# Changing a nanobody's interface with dephospho-CoA kinase

The nanobody covers a surface of helices and loops on dephospho-CoA kinase from the Terrabacteria group, where hydrophobic side chains lie among charged and polar ones. Every structure and binding outcome here is computed, with no measurement behind it.

Target sequence: MGIVIGLTGGIASGKSTVSDLFKEYNIPVVDADIVAREVVEPGEPALAGIVDAFGSDILLPDGSLDRQKLGGIIFQDQEKREILNGIVHPVVRERMTADRDRLKTGHPAVVLDIPLLFEGSQLHLVDKVVVVNVDPRIQLERLMQRNKLTEQEALDRINSQMSLADKASRADAVIDNNGSRDETRVQLEKLLLKWNIKEEA

Starting nanobody: EVQLLESGGGEVQPGGSLRLSCAASGFTVSSSDMSWYRQAPGKQREWVSHIDPEGNTEYAESVKGRFTISRDNAKNTLYLQMSSLRAEDTAVYYCARVNDDPFESGLVWGQGTLVTVKP

Structure prediction before any mutation:
Amino acid sequence: MGIVIGLTGGIASGKSTVSDLFKEYNIPVVDADIVAREVVEPGEPALAGIVDAFGSDILLPDGSLDRQKLGGIIFQDQEKREILNGIVHPVVRERMTADRDRLKTGHPAVVLDIPLLFEGSQLHLVDKVVVVNVDPRIQLERLMQRNKLTEQEALDRINSQMSLADKASRADAVIDNNGSRDETRVQLEKLLLKWNIKEEA
Amino acid sequence: EVQLLESGGGEVQPGGSLRLSCAASGFTVSSSDMSWYRQAPGKQREWVSHIDPEGNTEYAESVKGRFTISRDNAKNTLYLQMSSLRAEDTAVYYCARVNDDPFESGLVWGQGTLVTVKP
């Protein structure tokens, strides 16, 4: 049975770099955002539940969910947002758990890539937690450049999450993404060896 | 609309106790991931405690054994019982709710309540 690794970080920490590096080592990654899209595809029970709650007007002609229309509805209405989350979150959790359990039988490790791993108390899903960390100044600079934000706009977004310092203090391992992709890869490789996921060549 | 209103802060002697309250509206506390954070002057806001919808709790190492997070579902209110207070516990305490929908994810904060532990 493979080890289950929860992967998280903060906005602009470069978590996707580490996620891609895991895949290069043939370690499967279950992405919470991708699962959330899959569970509401045509034919899925959650889509039927959404239609029951919001009406068929939230469907495109091909039967798929009109994400922009539904997004507009819930952006303006917190009660409707809670209804949608109550339909979707249990199904996402069930699917992620099923994918995790299936993949751990065939691999030395499985990564669950969960943006709000700590904030949403999803730690029970994983065996070990890896936090992708960067210095606060680098995080701020990267976010400002990436999204063309003022300093205050970037700080507001950073402050909408648990701080990287808090996440790092609660992690089983921290991968520093301040430097090059290669420097990050070396850290990941050392971690995989430490956890007996990868053997020495 | 989601609102979080903290109360119960004040001044206390070392070793004393306080109970903070966070009255919530616009969502159900018992079905939400709820947390307490604190921010001392000149410092970054730090996580203190968490309670999930199943009632499982977690605490920062600095407060374990001294603080207890709880909720009252009938009042839709989150609590933080603080005991054995120390000078380093002086901070503004914030209630937070996880917002994890696909369009906006992160934490929603209240306005905070000040706790001062006299030296």
């Amino acid at each position: 049975m493979g080890i289950v690794i929860g992967l998280t970080g903060g906005i602009a920490s470069g978590k996707s770099t580490v996620s891609d590096l895991f895949k290069e080592y043939n370690i499967p990654v279950v992405d919470a955002d991708i699962v959330a899209r899959e569970v509401v595809e045509p034919g899925e029970p959650a889509l039927a539940g959404i239609v029951d709650a919001f009406g068929s007007d939230i469907l495109l002609p091909d039967g798929s969910l009109d994400r922009q229309k539904l997004g507009g509805i819930i952006f303006q209405d917190q009660e409707k947002r809670e209804i949608l989350n109550g339909i979707v979150h249990p199904v996402v959790r069930e699917r992620m758990t099923a994918d995790r359990d299936r993949l751990k039988t065939g691999h030395p490790a499985v990564v669950l890539d969960i943006p709000l791993l700590f904030e949403g108390s999803q730690l029970h899903l994983v065996d070990k937690v890896v936090v992708v960390n960067v210095d606060p100044r680098i995080q701020l600079e990267r976010l400002m450049q990436r999204n063309k934000l003022t300093e205050q706009e970037a700080l507001d977004r950073i402050n909408s999450q648990m701080s990287l310092a808090d996440k790092a203090s609660r992690a089983d391992a921290v991968i520093d993404n301040n430097g090059s992709r290669d420097e990050t890869r070396v850290q990941l490789e050392k971690l995989l060896l430490k956890w007996n996921i990868k053997e020495e060549a | 609309e989601v609102q979080l209103l903290e109360s119960g802060g004040g001044e206390v002697q070392p070793g004393g106790s306080l109970r903070l309250s966070c009255a919530a509206s616009g969502f159900t506390v018992s079905s939400s991931d709820m947390s307490w954070y604190r921010q001392a002057p000149g410092k970054q806001r730090e996580w203190v405690s968490h309670i999930d919808p199943e009632g499982n709790t977690e605490y920062a190492e600095s407060v374990k054994g001294r603080f207890t997070i709880s909720r009252d579902n009938a009042k839709n209110t989150l609590y933080l019982q603080m005991s054995s207070l120390r000078a380093e516990d002086t901070a503004v305490y914030y209630c937070a709710r996880v917002n994890d929908d696909p369009f906006e994810s992160g934490l929603v904060w209240g306005q905070g309540t000040l706790v001062t532990v006299k030296p």

Numbering runs sequentially along each chain and follows no antibody scheme. At the start, the binder's CDR3 loop reaches target Ile74, Arg81 and Leu116, CDR1 and CDR2 meet target Gly120 and Ser121, and the framework covers target Met162. Each design is made from and compared with the reference, the best design so far.

## P102I

With P102I in CDR3, predicted affinity rises sharply. The proline only grazes target Asn85, whereas isoleucine rests against target Leu84, probably burying more hydrophobic surface. Nearby, binder Asp100 gains contact with target Leu116, and binder Glu104 forms a salt bridge to target Arg81 as binder Asp101 loses its packing there. This design becomes the reference.

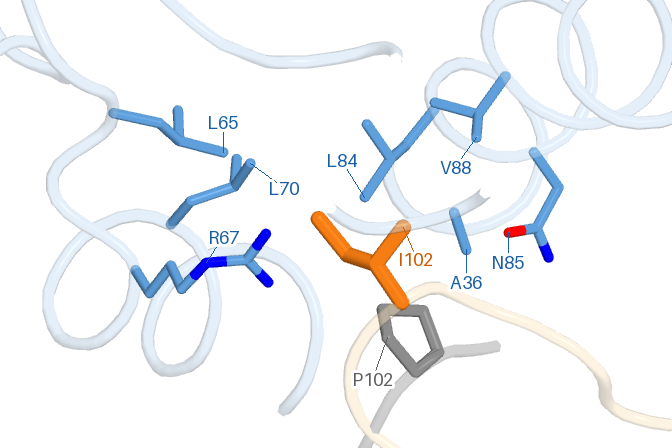
P102I near target Leu84 and Asn85, with the old side chain gray, the new one orange and target residues blue. In every panel, a dashed line is a polar contact in that particular model; the text counts only contacts that most of the models share.

## E58R and G106I

Predicted affinity falls steeply with E58R and G106I, and both are discarded. In the reference, CDR2 Glu58 forms a salt bridge with target Arg170, and CDR3 Gly106 skims target Leu116 and Ser160. The new design cannot be placed reliably, so charge repulsion at 58 and crowding at 106 are only possibilities.

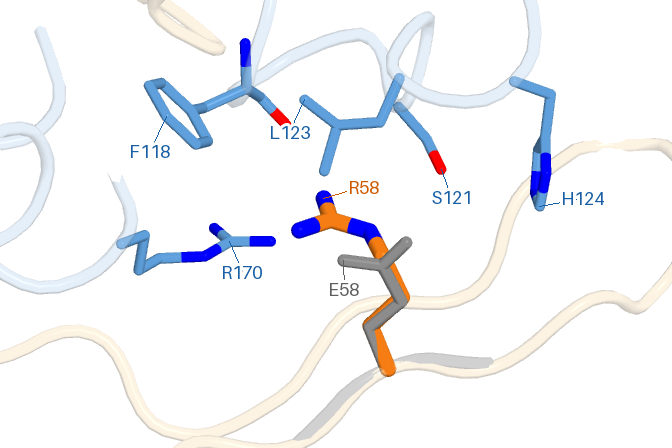
E58R laid onto the earlier design's pose, near target Leu123 and Arg170.

## R97A and L107K

R97A and L107K, both in CDR3, bring a large fall in predicted affinity. Alanine cannot keep Arg97's salt bridge to target Glu82, and lysine puts a charge where Leu107 lies against target Glu119, Ser160 and Gln161. Either could matter, but the modelled complex is too uncertain to say. The reference stands.

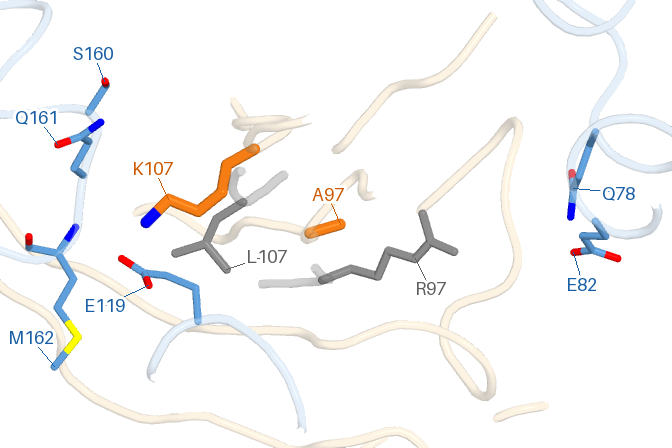
L107K and R97A with target Glu82, Glu119, Ser160 and Gln161.

## F103Y

F103Y leaves predicted affinity about level and is not kept. Either ring at this CDR3 position sits against target Arg67, Leu70, Gly71 and Ile74. Tyrosine adds hydrogen bonds to the backbone of Arg67 and Gly71, which may only repay the cost of taking its hydroxyl out of water.

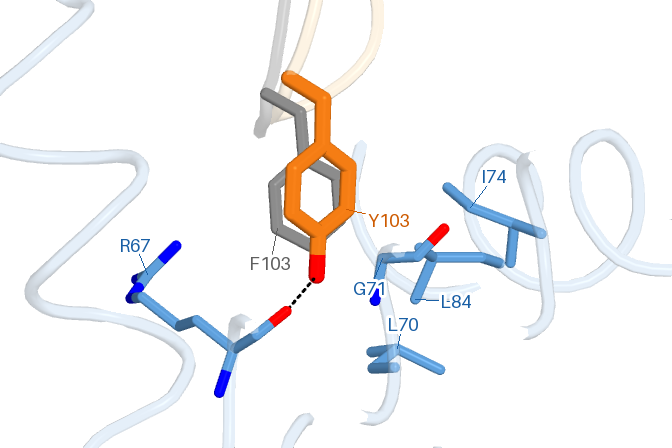
F103Y beside target Arg67, Leu70, Gly71 and Ile74.

## D33P and N56R

When D33P and N56R come together, predicted affinity rises. In CDR1, proline keeps aspartate's contact with target Gly120 and adds Ser121. In CDR2, Asn56 has no stable partner, while the longer arginine lies against target His124 and hydrogen-bonds to it. Either gain could be responsible, and both changes enter the reference.

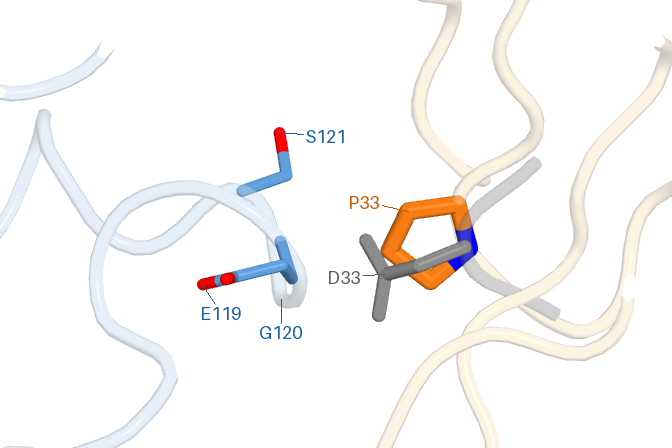
D33P beside target Glu119, Gly120 and Ser121.

## T28S and E58S

Predicted affinity hardly moves with T28S and E58S, so the reference stays. CDR1 position 28 makes no lasting contact with either side chain. Binder Ser58 gives up the salt bridge to target Arg170, which suggests that this pairing is dispensable.

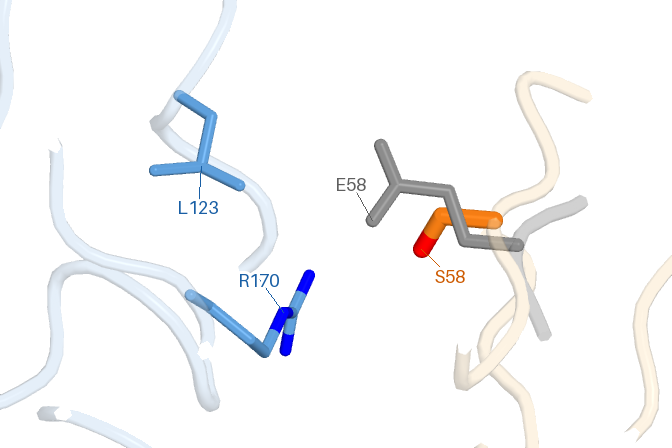
E58S near target Leu123 and Arg170.

## V98A and D100E

With V98A and D100E in CDR3, predicted affinity falls, and neither is kept. Valine presses on target Glu119, which the smaller alanine scarcely reaches. Glu100 hydrogen-bonds to target Gln122, replacing aspartate's contacts with target His89 and Leu116. Binder Leu107 also loses packing against target Ser160. Looser packing is a plausible cause, though this design cannot separate the changes.

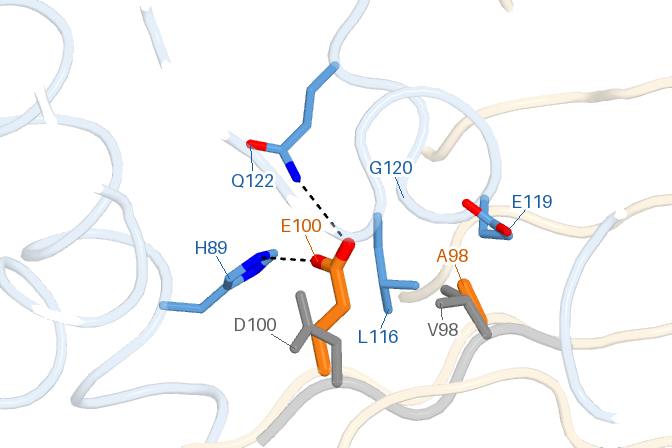
D100E and V98A with target His89, Leu116, Glu119 and Gln122.

## D52Y and G106K

D52Y and G106K make little difference to predicted affinity. In CDR2, tyrosine settles against target Ser121, which aspartate only brushes, while binder position 106 stays marginal. The gain may be offset elsewhere: binder His50 loses its hydrogen bond to Ser121, and binder Arg56 and Val98 lose packing. The reference is unchanged.

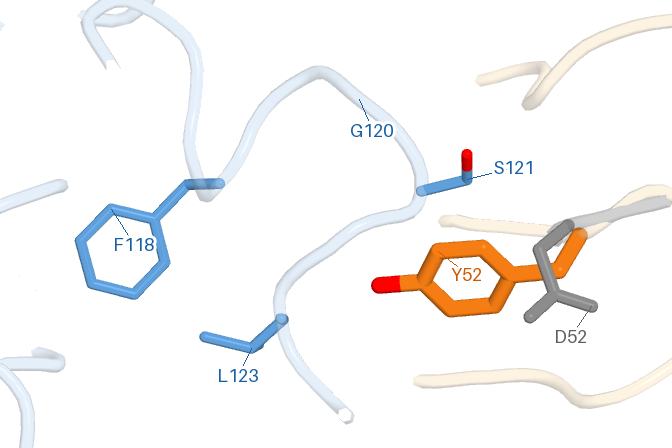
D52Y near target Phe118, Gly120, Ser121 and Leu123.

## F27R and F103S

Predicted affinity falls a long way with F27R and F103S, and both are dropped. In CDR1, Arg27 keeps phenylalanine's contact with target Glu82 and adds a salt bridge. Binder Ser103, however, loses the ring's whole patch, from target Arg67 to Ile74, and the salt bridges of binder Arg97 and Glu104 disappear. The missing ring is a likely cause, but is not tested alone.

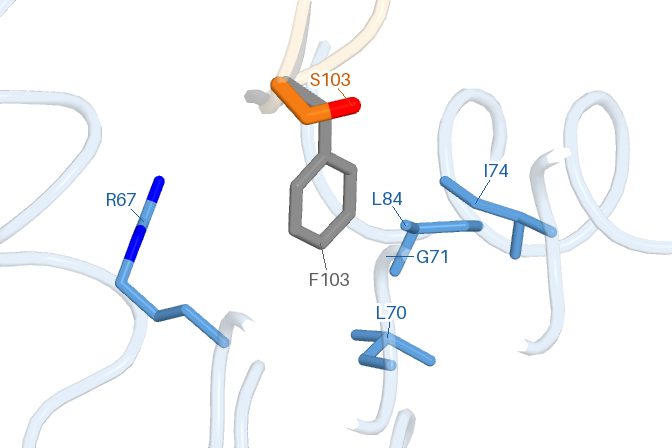
F103S with target Arg67, Leu70, Gly71 and Ile74.

## E58V and F103Q

E58V with F103Q produces a steep fall in predicted affinity, leaving the reference in place. No dependable complex emerges to show new contacts. Since serine at binder position 58 tolerates losing the bridge to target Arg170, suspicion rests on replacing the helix-covering ring with polar glutamine, although valine may contribute.

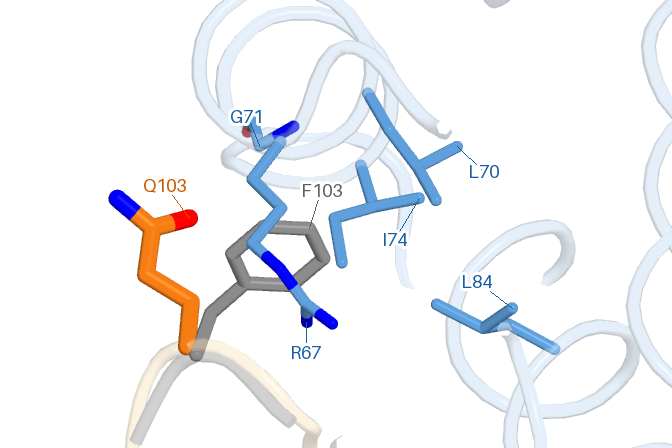
F103Q with target Leu70, Ile74 and Leu84.

## S105P and G106H

After S105P and G106H in CDR3, predicted affinity falls, so neither is retained. Position 105 still meets target Leu116, and 106 remains peripheral. Elsewhere, binder Asp100 shifts its packing from target Leu116 to His89, and binder Glu104 loses its bridge to target Arg81. Adding a rigid proline while removing a flexible glycine may reshape the loop.

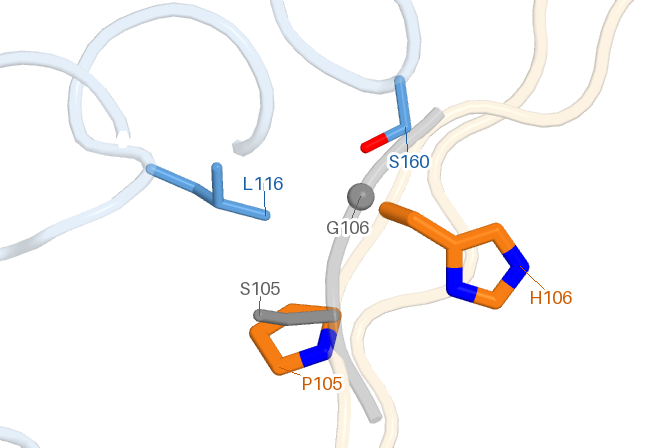
S105P and G106H near target Leu116 and Ser160.

## D52R and G106E

Predicted affinity falls sharply with D52R and G106E, and the reference holds. Where binder Asp52 grazes target Ser121, arginine hydrogen-bonds to the target backbone at Phe118 and Gly120 and meets Leu123, but brings its positive charge near target Arg170. Binder His50, Arg56 and Asp100 lose contacts, while Glu106 remains marginal. Repulsion and displaced neighbours may outweigh the new bonds, though the glutamate cannot be ruled out.

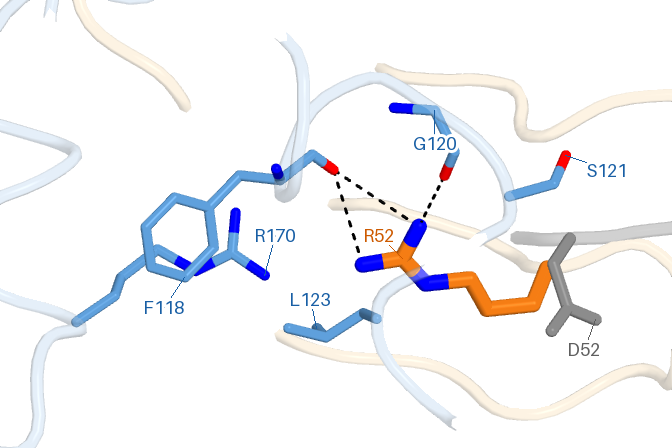
D52R with target Phe118, Gly120, Leu123 and Arg170.

## P33I and F103Y

With P33I and F103Y, predicted affinity holds steady, and neither is adopted. Isoleucine covers target Gly120 and Ser121 as proline does. Tyrosine keeps only target Ile74 among the ring's partners, while binder Asp52 gains a hydrogen bond to target Ser121. The contacts do not clearly explain why the reduced packing costs so little.

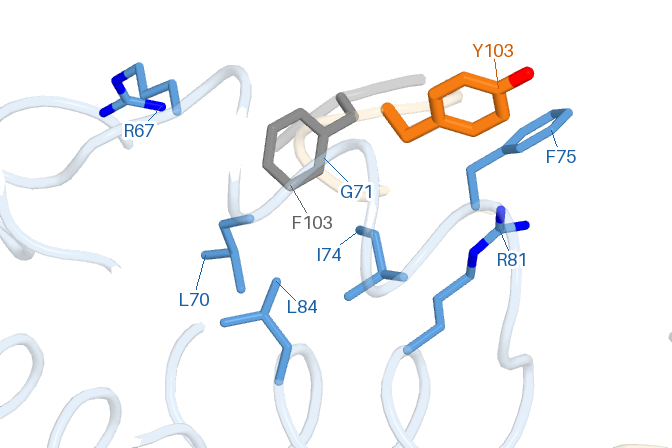
F103Y near target Leu70, Ile74 and Phe75.

## G26S and D101Q

G26S and D101Q lead to a fall in predicted affinity and are set aside. CDR1 Ser26 meets target Gln78 more fully than glycine does, as binder Gln3 replaces Val2 there. CDR3 Gln101 touches target Arg81 but cannot keep aspartate's salt bridge, and binder Asp100 loses target His89 and Leu116. The lost charge pairing may matter, though neither change is isolated.

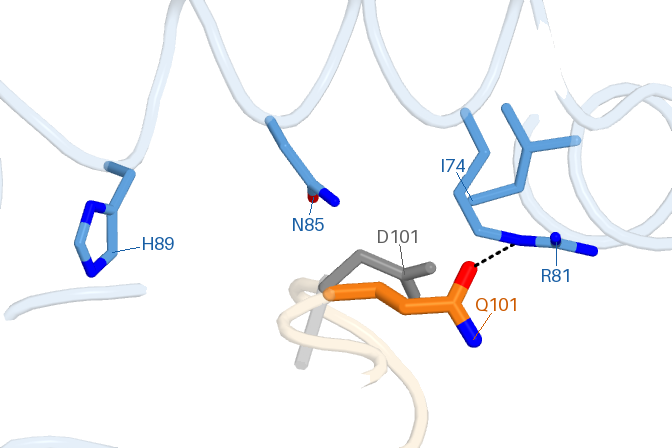
D101Q near target Arg81, Asn85 and His89.

## G106K

Predicted affinity is essentially unchanged by G106K alone, which is not carried forward. Like glycine, lysine only skims target Leu116 and Ser160, so its long side chain apparently finds room but no useful partner.

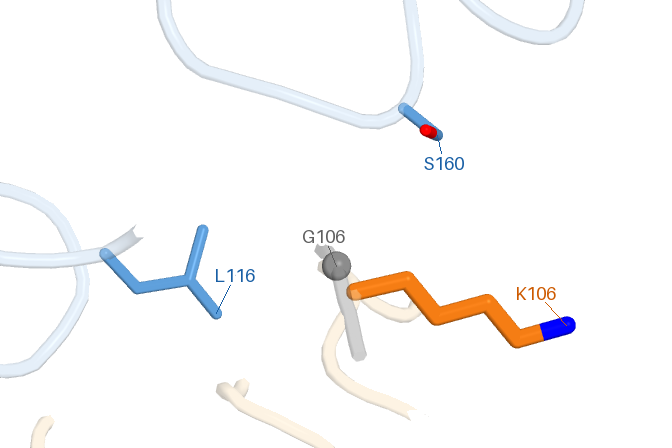
G106K beside target Leu116 and Ser160.

## N99I and I102M

With N99I and I102M in CDR3, predicted affinity rises. Position 99 remains in slight contact with target Arg81 and Leu116. Methionine keeps isoleucine's contact with target Leu84 and extends to Leu65. Its longer, flexible chain may fill this hydrophobic patch better, but the credit belongs to the pair. Binder Arg56 now lies near the like charge of target Arg93. This design becomes the reference.

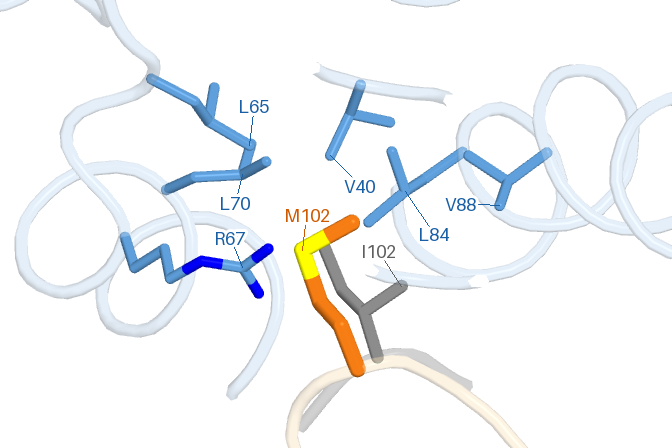
I102M among target Leu65, Leu70, Leu84 and Val88.

## D100E and F103Y

D100E and F103Y leave predicted affinity much the same, and the reference stays. Tyrosine hydrogen-bonds to the target backbone at Arg67 and Gly71 but loses Leu70 and Leu84. Here glutamate preserves aspartate's contacts with target His89 and Leu116, hinting that the earlier fall with D100E depends on V98A or on the surrounding loop.

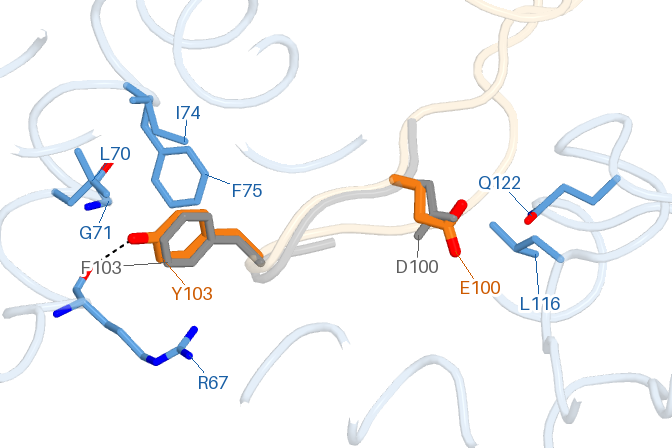
F103Y and D100E with target Arg67, Gly71, Ile74 and Leu116.

## The resulting design

The best design carries D33P, N56R, N99I and, by way of isoleucine, P102M. Its predicted affinity is far above that of the start, and its interface is modelled with confidence.

Final sequence: EVQLLESGGGEVQPGGSLRLSCAASGFTVSSSPMSWYRQAPGKQREWVSHIDPEGRTEYAESVKGRFTISRDNAKNTLYLQMSSLRAEDTAVYYCARVIDDMFESGLVWGQGTLVTVKP

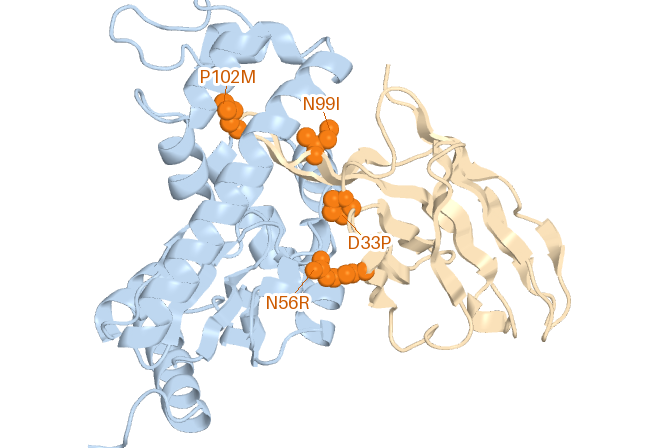
The final complex, with the target pale blue, the binder pale orange and side chains that differ from the start as orange spheres.

## What this target wants from a binder

The predictions favor hydrophobic CDR3 side chains against target Leu65, Leu70, Ile74 and Leu84. Binder position 102 suits isoleucine, the only change to raise predicted affinity alone, or methionine alongside Ile99. Position 103 suits an aromatic ring, with no advantage for tyrosine.

Around this core, they favor keeping binder Asp101 and Glu104 opposite target Arg81, binder Arg97 opposite target Glu82, and the nonpolar binder Val98 and Leu107 against target Glu119. A nonpolar residue at binder position 33, together with Arg56, suits target Gly120, Ser121 and His124. Most of these preferences are inferred from paired changes.

The predictions argue against serine or glutamine at binder position 103, arginine at 52 or 58 near target Arg170, and proline at 105 combined with histidine at 106. Extra hydrogen bonds are no assurance of a predicted gain, especially when existing packing is lost.